Mutations in a nanobody designed against ribokinase

Target sequence, ribokinase: MWVYHSSIGPLYIVPTGDGLFGFLYNGIIWEACPTPQIEADNVYCRATGCPDASNLEELPHDLSEWTYISK

Starting nanobody, numbered sequentially rather than by an antibody scheme: QWQLVESGGGLVQAGGSLRLSCTASGFTYDLFGMGWYRQTAGNEREWVAFISSDGDTDYADSVKGRFTISRDNAKNTVYLQMNSLKPEDTAVYYCATDLWDYDSGLPLGFYWGQGTPVTVSS

Predicted structure:
């Protein structure tokens, strides 16, 4: 999974078990995409449906700015 | 009865060290990831350090080489060892954690402690 450490806590991109990758914030999966790269692009574009993440002034531009972590 | 309790904050001279502790008590869930944040008056919270359940760590650039995060899963406790402290490290330090859903293997939600003040005098 991937994490970005924001002022409102961690943002996650996680595998959802159906071959998709979801944006997870505060215990909610807001959407899922075919690749983690697409999900990271949607986070940057404020296109996930998460109002808290969409209000952040600073978001990672793409997946390369996220930190990969093993669970 | 569920809570995060920070301790170890205080006044210290520049160049000194402090060790912060944060214990999760009264809960039935395992911790997923734990972190430290800090906040000065009139500013947004700033992320400081993170440790995953597997022990992977990450740090903000401003504290790399000076701060060390560690965890004791048996005690549900995270530590922040702060060395070579500077006046700009003065802040209220918050621990924060994800609650873990054992069945799904994903975090349930993200929770903040009450904060512990740290003052570094020059």
């Amino acid at each position: 999974m991937w994490v970005y450490h924001s002022s409102i806590g961690p943002l996650y991109i996680v595998p959802t078990g159906d071959g998709l990758f979801g944006f997870l914030y505060n215990g909610i999966i807001w959407e899922a995409c075919p690749t983690p790269q697409i999900e990271a692009d949607n986070v940057y574009c404020r296109a996930t449906g998460c109002p808290d993440a969409s209000n952040l002034e600073e978001l990672p531009h793409d997946l390369s700015e996220w930190t990969y972590i093993s669970k | 009865q569920w809570q995060l309790v920070e301790s170890g904050g205080g006044l210290v001279q520049a160049g000194g060290s402090l060790r912060l502790s944060c214990t999760a008590s009264g809960f039935t869930y395992d911790l997923f990831g734990m972190g430290w944040y800090r906040q000065t008056a009139g500013n947004e919270r700033e992320w400081v350090a993170f440790i995953s359940s597997d022990g992977d760590t990450d740090y903000a650039d401003s504290v790399k080489g000076r701060f060390t995060i560690s965890r004791d899963n048996a005690k549900n406790t995270v530590y922040l060892q702060m060395n070579s402290l500077k006046p700009e490290d003065t802040a209220v330090y918050y621990c924060a954690t994800d609650l873990w859903d054992y069945d799904s293997g994903l975090p349930l939600g993200f929770y903040w402690g009450q904060g512990t003040p740290v003052t570094v005098s020059s």

The structures and binding outcomes described here were all predicted by computation, not measured.

Trial 1 combined D54E in CDR2 with L106F in CDR3. Asp54 had hydrogen-bonded to target Ser70, and Leu106 had rested against target Val14 and Leu24. Predicted binding was unchanged, so the starting design remained the running best. Glu54 lay against target Lys71 instead, while Phe106 kept target Val14 and exchanged Leu24 for Ile29. These may have been roughly even trades.

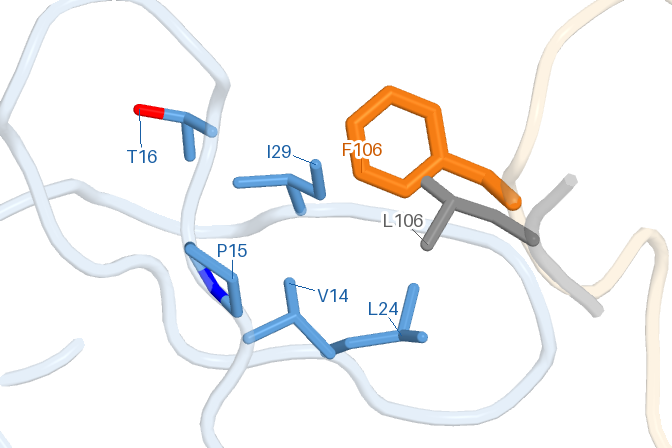
L106F near target Val14, Leu24 and Ile29, with the old side chain gray, the new one orange and target residues blue. These views use one predicted model apiece and draw its polar contacts as dashes; some don't hold up in repeat predictions, and the text doesn't count them.

Trial 2 made F50N in CDR2, where Phe50 had packed against target His5 and Ile69. The mutation was predicted to weaken binding greatly and was dropped. The variant could not be placed reliably on the target. A small polar amide probably could not replace the broad ring that had covered these two residues.

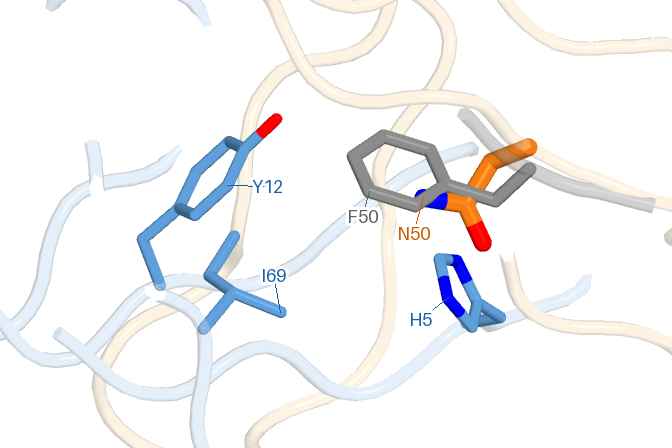
F50N laid onto the earlier design's pose, with target His5, Tyr12 and Ile69.

Trial 3 paired G33I in CDR1 with L108T in CDR3. Gly33 had made no consistent contact, and Leu108 had only grazed target Asn26 and Gly27. Predicted binding was improved, and this became the running best. Ile33 reached target Pro10, while Thr108 brushed target Gly27. Elsewhere, binder Phe32 gained target Ile69, and binder Trp100 and Pro107 gained target Met1, although CDR2 lost its hydrogen bonds to target Thr67 and Ser70. The added nonpolar packing may have outweighed that loss, but neither mutation was tested alone.

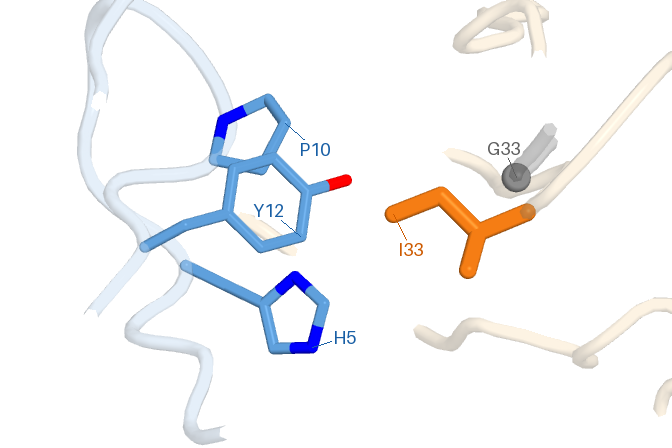
G33I with target His5, Pro10 and Tyr12.

Trial 4 tested F32Y in CDR1, whose Phe32 had sat among target Met1, Tyr12, Ile69 and Lys71. It was predicted to be harmless but brought no gain and was not kept. Tyr32 retained only target Tyr12 and Lys71. Binder Ser53 also lost its hydrogen bond to target Lys71, and binder Pro107 left target Leu24. Keeping an aromatic ring may have been enough.

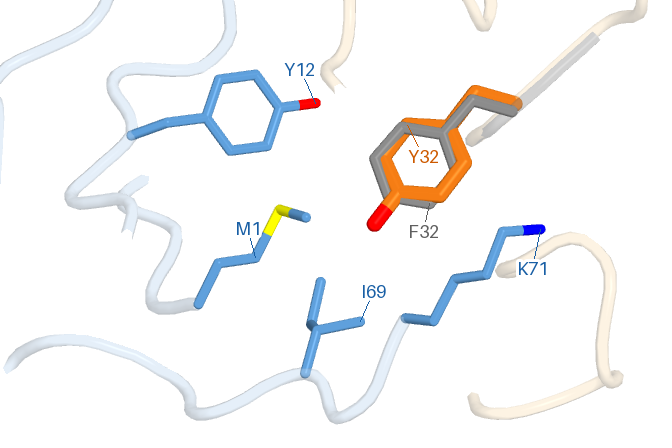
F32Y with target Met1, Tyr12, Ile69 and Lys71.

Trial 5 replaced the same ring with F32L and added T108L, reverting the residue beside target Gly27. The variant was expected to be a weaker binder and was set aside. Leu32 kept target Met1, Tyr12 and Lys71 but lost Ile69, and Leu108 again skimmed target Asn26 and Gly27. Tyr32 had lost the same contact harmlessly, so the missing ring or the restored Leu108 seemed a likelier cause.

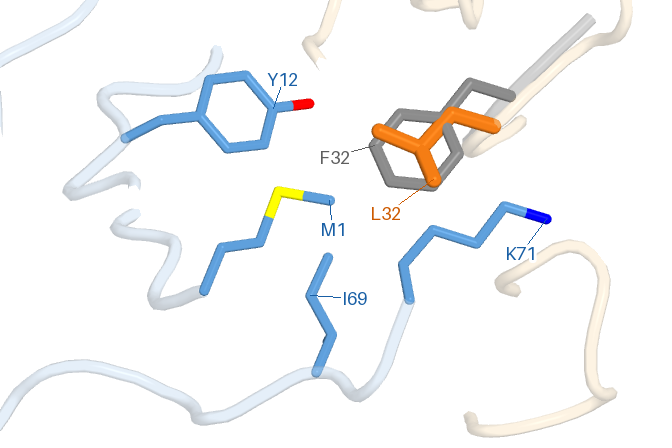
F32L with target Met1, Tyr12, Ile69 and Lys71.

Trial 6 introduced D98W and F110L in CDR3. Asp98 had leaned on target Tyr12 and hydrogen-bonded to it. Phe110 had covered target Gly9 and Pro10, with a backbone hydrogen bond to target Asn26. Predicted binding was sharply reduced, and both mutations were discarded. No dependable pose emerged. Tryptophan may have crowded this site, though F110L could also have contributed.

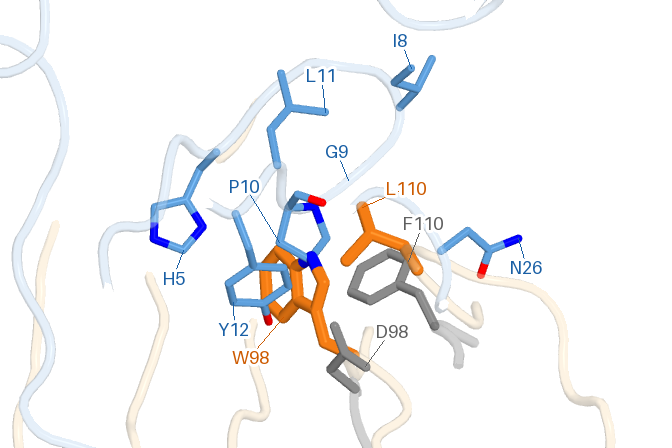
D98W and F110L laid onto the earlier design's pose, with target Gly9, Pro10, Tyr12 and Asn26.

Trial 7 made S53L and D54S in CDR2. Ser53 had hydrogen-bonded to target Lys71, while Asp54 by then only grazed target Ser70. Predicted binding was unchanged, and the running best stood. Leu53 made slight contact with target Lys71, and Ser54 hydrogen-bonded to that lysine's backbone, perhaps making up for the lost bond.

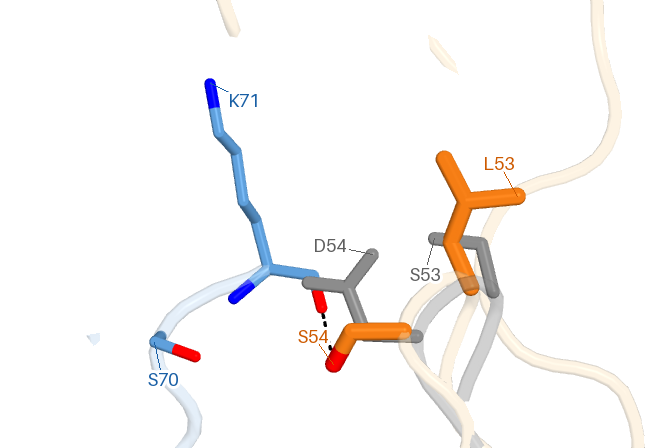
S53L and D54S with target Ser70 and Lys71.

Trial 8 paired S53L with L106S, replacing the serine bonded to target Lys71 and the leucine lying on target Val14 and Leu24. The pair was predicted to be harmless, though it was not carried forward. Leu53 packed against target Lys71, while Ser106 hardly reached target Leu24. New packing at one site may have offset the loss at the other.

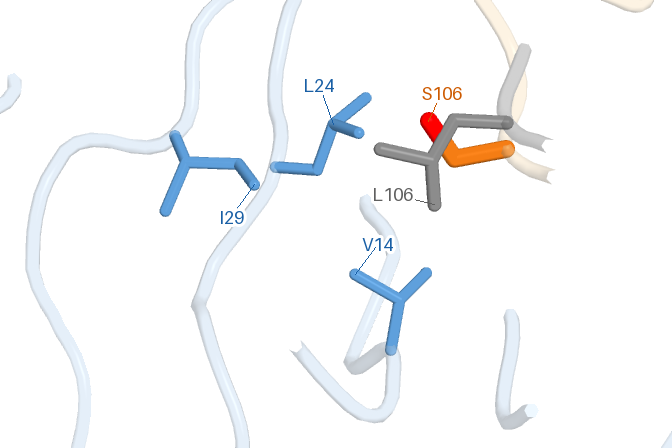
L106S with target Val14, Leu24 and Ile29.

Trial 9 tested P107Y in CDR3, where Pro107 had nestled against target Met1, Tyr12 and Leu24. It was predicted to be very harmful and was rejected. The model gave no trustworthy pose. Proline is compact and restricts the backbone, so tyrosine may have both overfilled the space and loosened the loop.

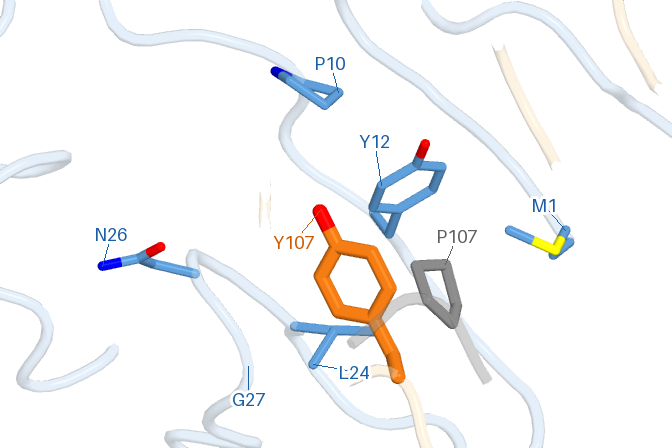
P107Y with target Met1, Tyr12 and Leu24.

Trial 10 combined D98Y and W100I in CDR3. Asp98 had bonded to target Tyr12, and Trp100 had lain across target Met1 and Lys71. Predicted binding was unchanged, and neither mutation was kept. The nanobody took a different pose, with Tyr98 against target Met1, Val14, Pro15, Leu24 and Ile29. Tyr98 also hydrogen-bonded to the backbone of target Pro15, a residue that Ile100 touched too. The new arrangement probably compensated for the old contacts, so it said little about what the original pose would tolerate.

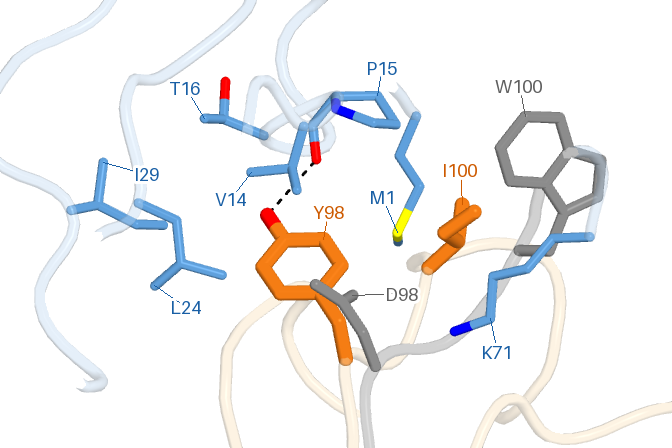
D98Y and W100I with the old binder laid onto the new pose, near target Met1, Val14, Pro15, Leu24 and Ile29.

Trial 11 made G109E in CDR3, at a glycine that had only brushed target Asn26. It was predicted to strengthen binding greatly, giving a new running best. Glu109 packed against target Asn26. Binder Ile33 shifted from target Pro10 to Tyr12, and binder Leu106 gained target Ile29. Binder Ser53 lost its bond to target Lys71, while binder Asp98 kept only its hydrogen bond to target Tyr12. No salt bridge appeared, so the benefit more likely came from added contact and a less flexible loop than from charge.

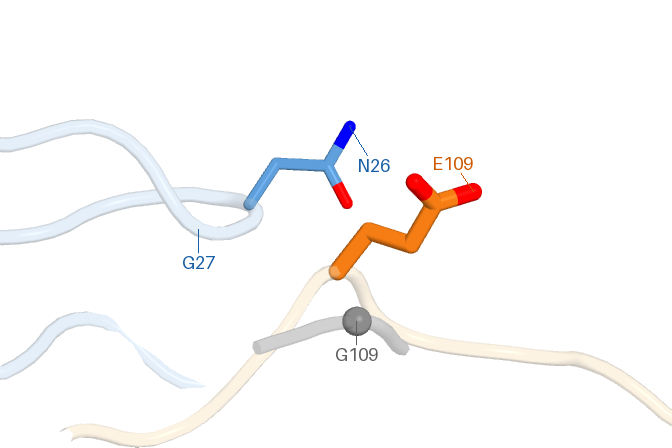
G109E with target Asn26 and Gly27.

Trial 12 joined D58A in CDR2 with D98E. Asp58 had lightly touched target Thr67, and Asp98 had hydrogen-bonded to target Tyr12. This variant was expected to be a much weaker binder and was dropped. Ala58 made no lasting contact, whereas Glu98 kept the bond and packed against the tyrosine. However, binder Phe32, Leu106 and Glu109 lost their packing with target Ile69, Ile29 and Asn26, respectively. The longer acid may have displaced the surrounding loops, though D58A could not be ruled out.

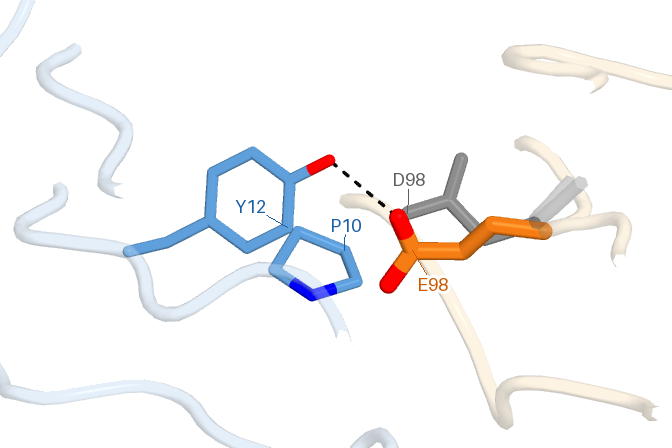
D98E with target Pro10 and Tyr12.

Trial 13 introduced D98N and T108F. Asp98 had bonded to target Tyr12, and Thr108 had skimmed target Asn26 and Gly27. Predicted binding was greatly reduced, and the running best stayed. The pose was too uncertain to read. Losing the charge at 98 or adding bulk at 108 could each have been responsible.

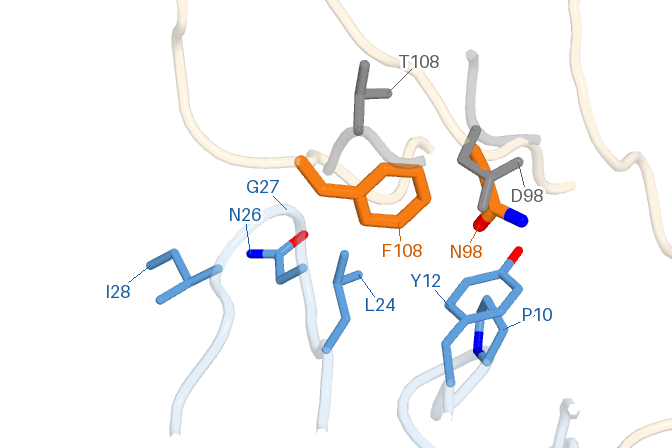
D98N and T108F laid onto the earlier design's pose, with target Tyr12, Asn26 and Gly27.

Trial 14 made F50K and D56H in CDR2. Phe50 had covered target His5 and Ile69, while Asp56 had just reached target Ile69 and Ser70. The pair was predicted to be very harmful and was discarded. No reliable placement was found. As with F50N, a polar replacement for the ring was the likely problem, although D56H may have played a part.

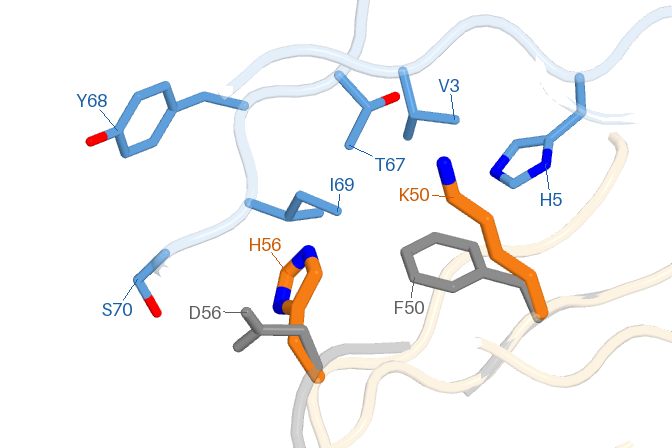
F50K and D56H laid onto the earlier design's pose, with target His5, Ile69 and Ser70.

Trial 15 tested W100D, replacing the indole that had rested on target Met1 and Lys71. It was predicted to weaken binding severely and was not kept. Asp100 formed a salt bridge with target Lys71 but no longer covered Met1, and binder Leu106 lost target Ile29. A charge pair, competing with water, apparently could not repay the loss of a large nonpolar surface.

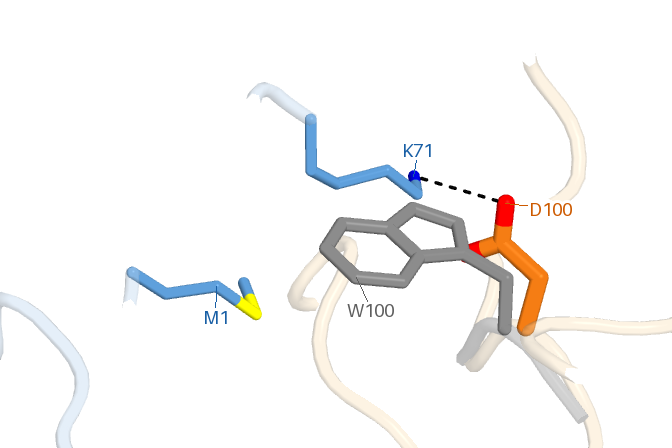
W100D with target Met1 and Lys71.

Trial 16 combined L106F and F110T. Leu106 had touched target Val14, Leu24 and Ile29, and Phe110 had lain on target Gly9 and Pro10, with a backbone hydrogen bond to target Asn26. The pair was predicted to be helpful and entered the running best. Phe106 kept the same partners, while Thr110 retained only the backbone bond. The contacts alone did not explain the gain. The larger ring may have covered its hydrophobic patch better, but L106F had brought no gain alongside D54E, so neither mutation could be credited alone.

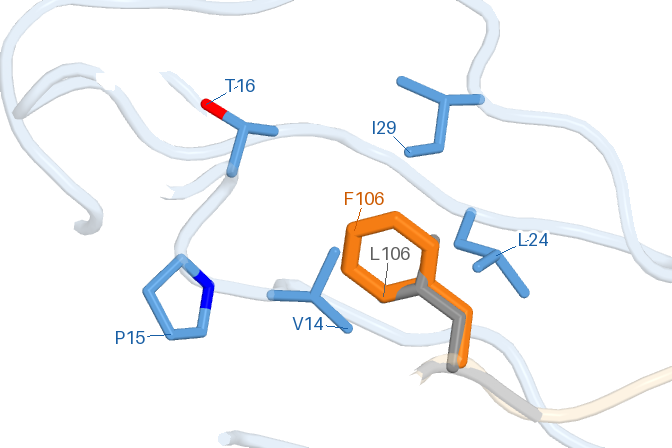
L106F with target Val14, Leu24 and Ile29.

The best design overall carried G33I, L106F, L108T, G109E and F110T. It had a confidently modelled interface and was expected to be a much stronger binder than the start.

Final nanobody: QWQLVESGGGLVQAGGSLRLSCTASGFTYDLFIMGWYRQTAGNEREWVAFISSDGDTDYADSVKGRFTISRDNAKNTVYLQMNSLKPEDTAVYYCATDLWDYDSGFPTETYWGQGTPVTVSS

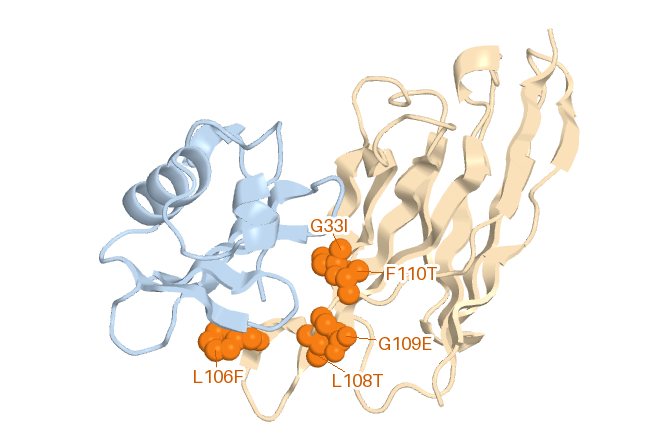
The final complex, with the target pale blue, the binder pale orange and side chains that differ from the start as orange spheres.

Against this target, the predictions favored broad nonpolar packing: binder Phe50 on target His5 and Ile69, Trp100 on target Met1 and Lys71, compact Pro107 on target Met1, Tyr12 and Leu24, and probably an aromatic residue at 32. They also favored glutamate over glycine at binder position 109, against target Asn26. Ile33 with Thr108, and Phe106 with Thr110, helped as pairs. Asp98, hydrogen-bonded to target Tyr12, seemed worth keeping, since every variant that replaced it, always alongside another mutation, either fared much worse or changed pose. Framework Tyr37, Glu44, Arg45, Trp47 and Trp112 met the target between His5 and Gly9 but were never varied, while binder positions 53 and 54 tolerated change. The predictions argued against polar residues at 50, bulk at 107, and trading the ring at 100 for a salt bridge.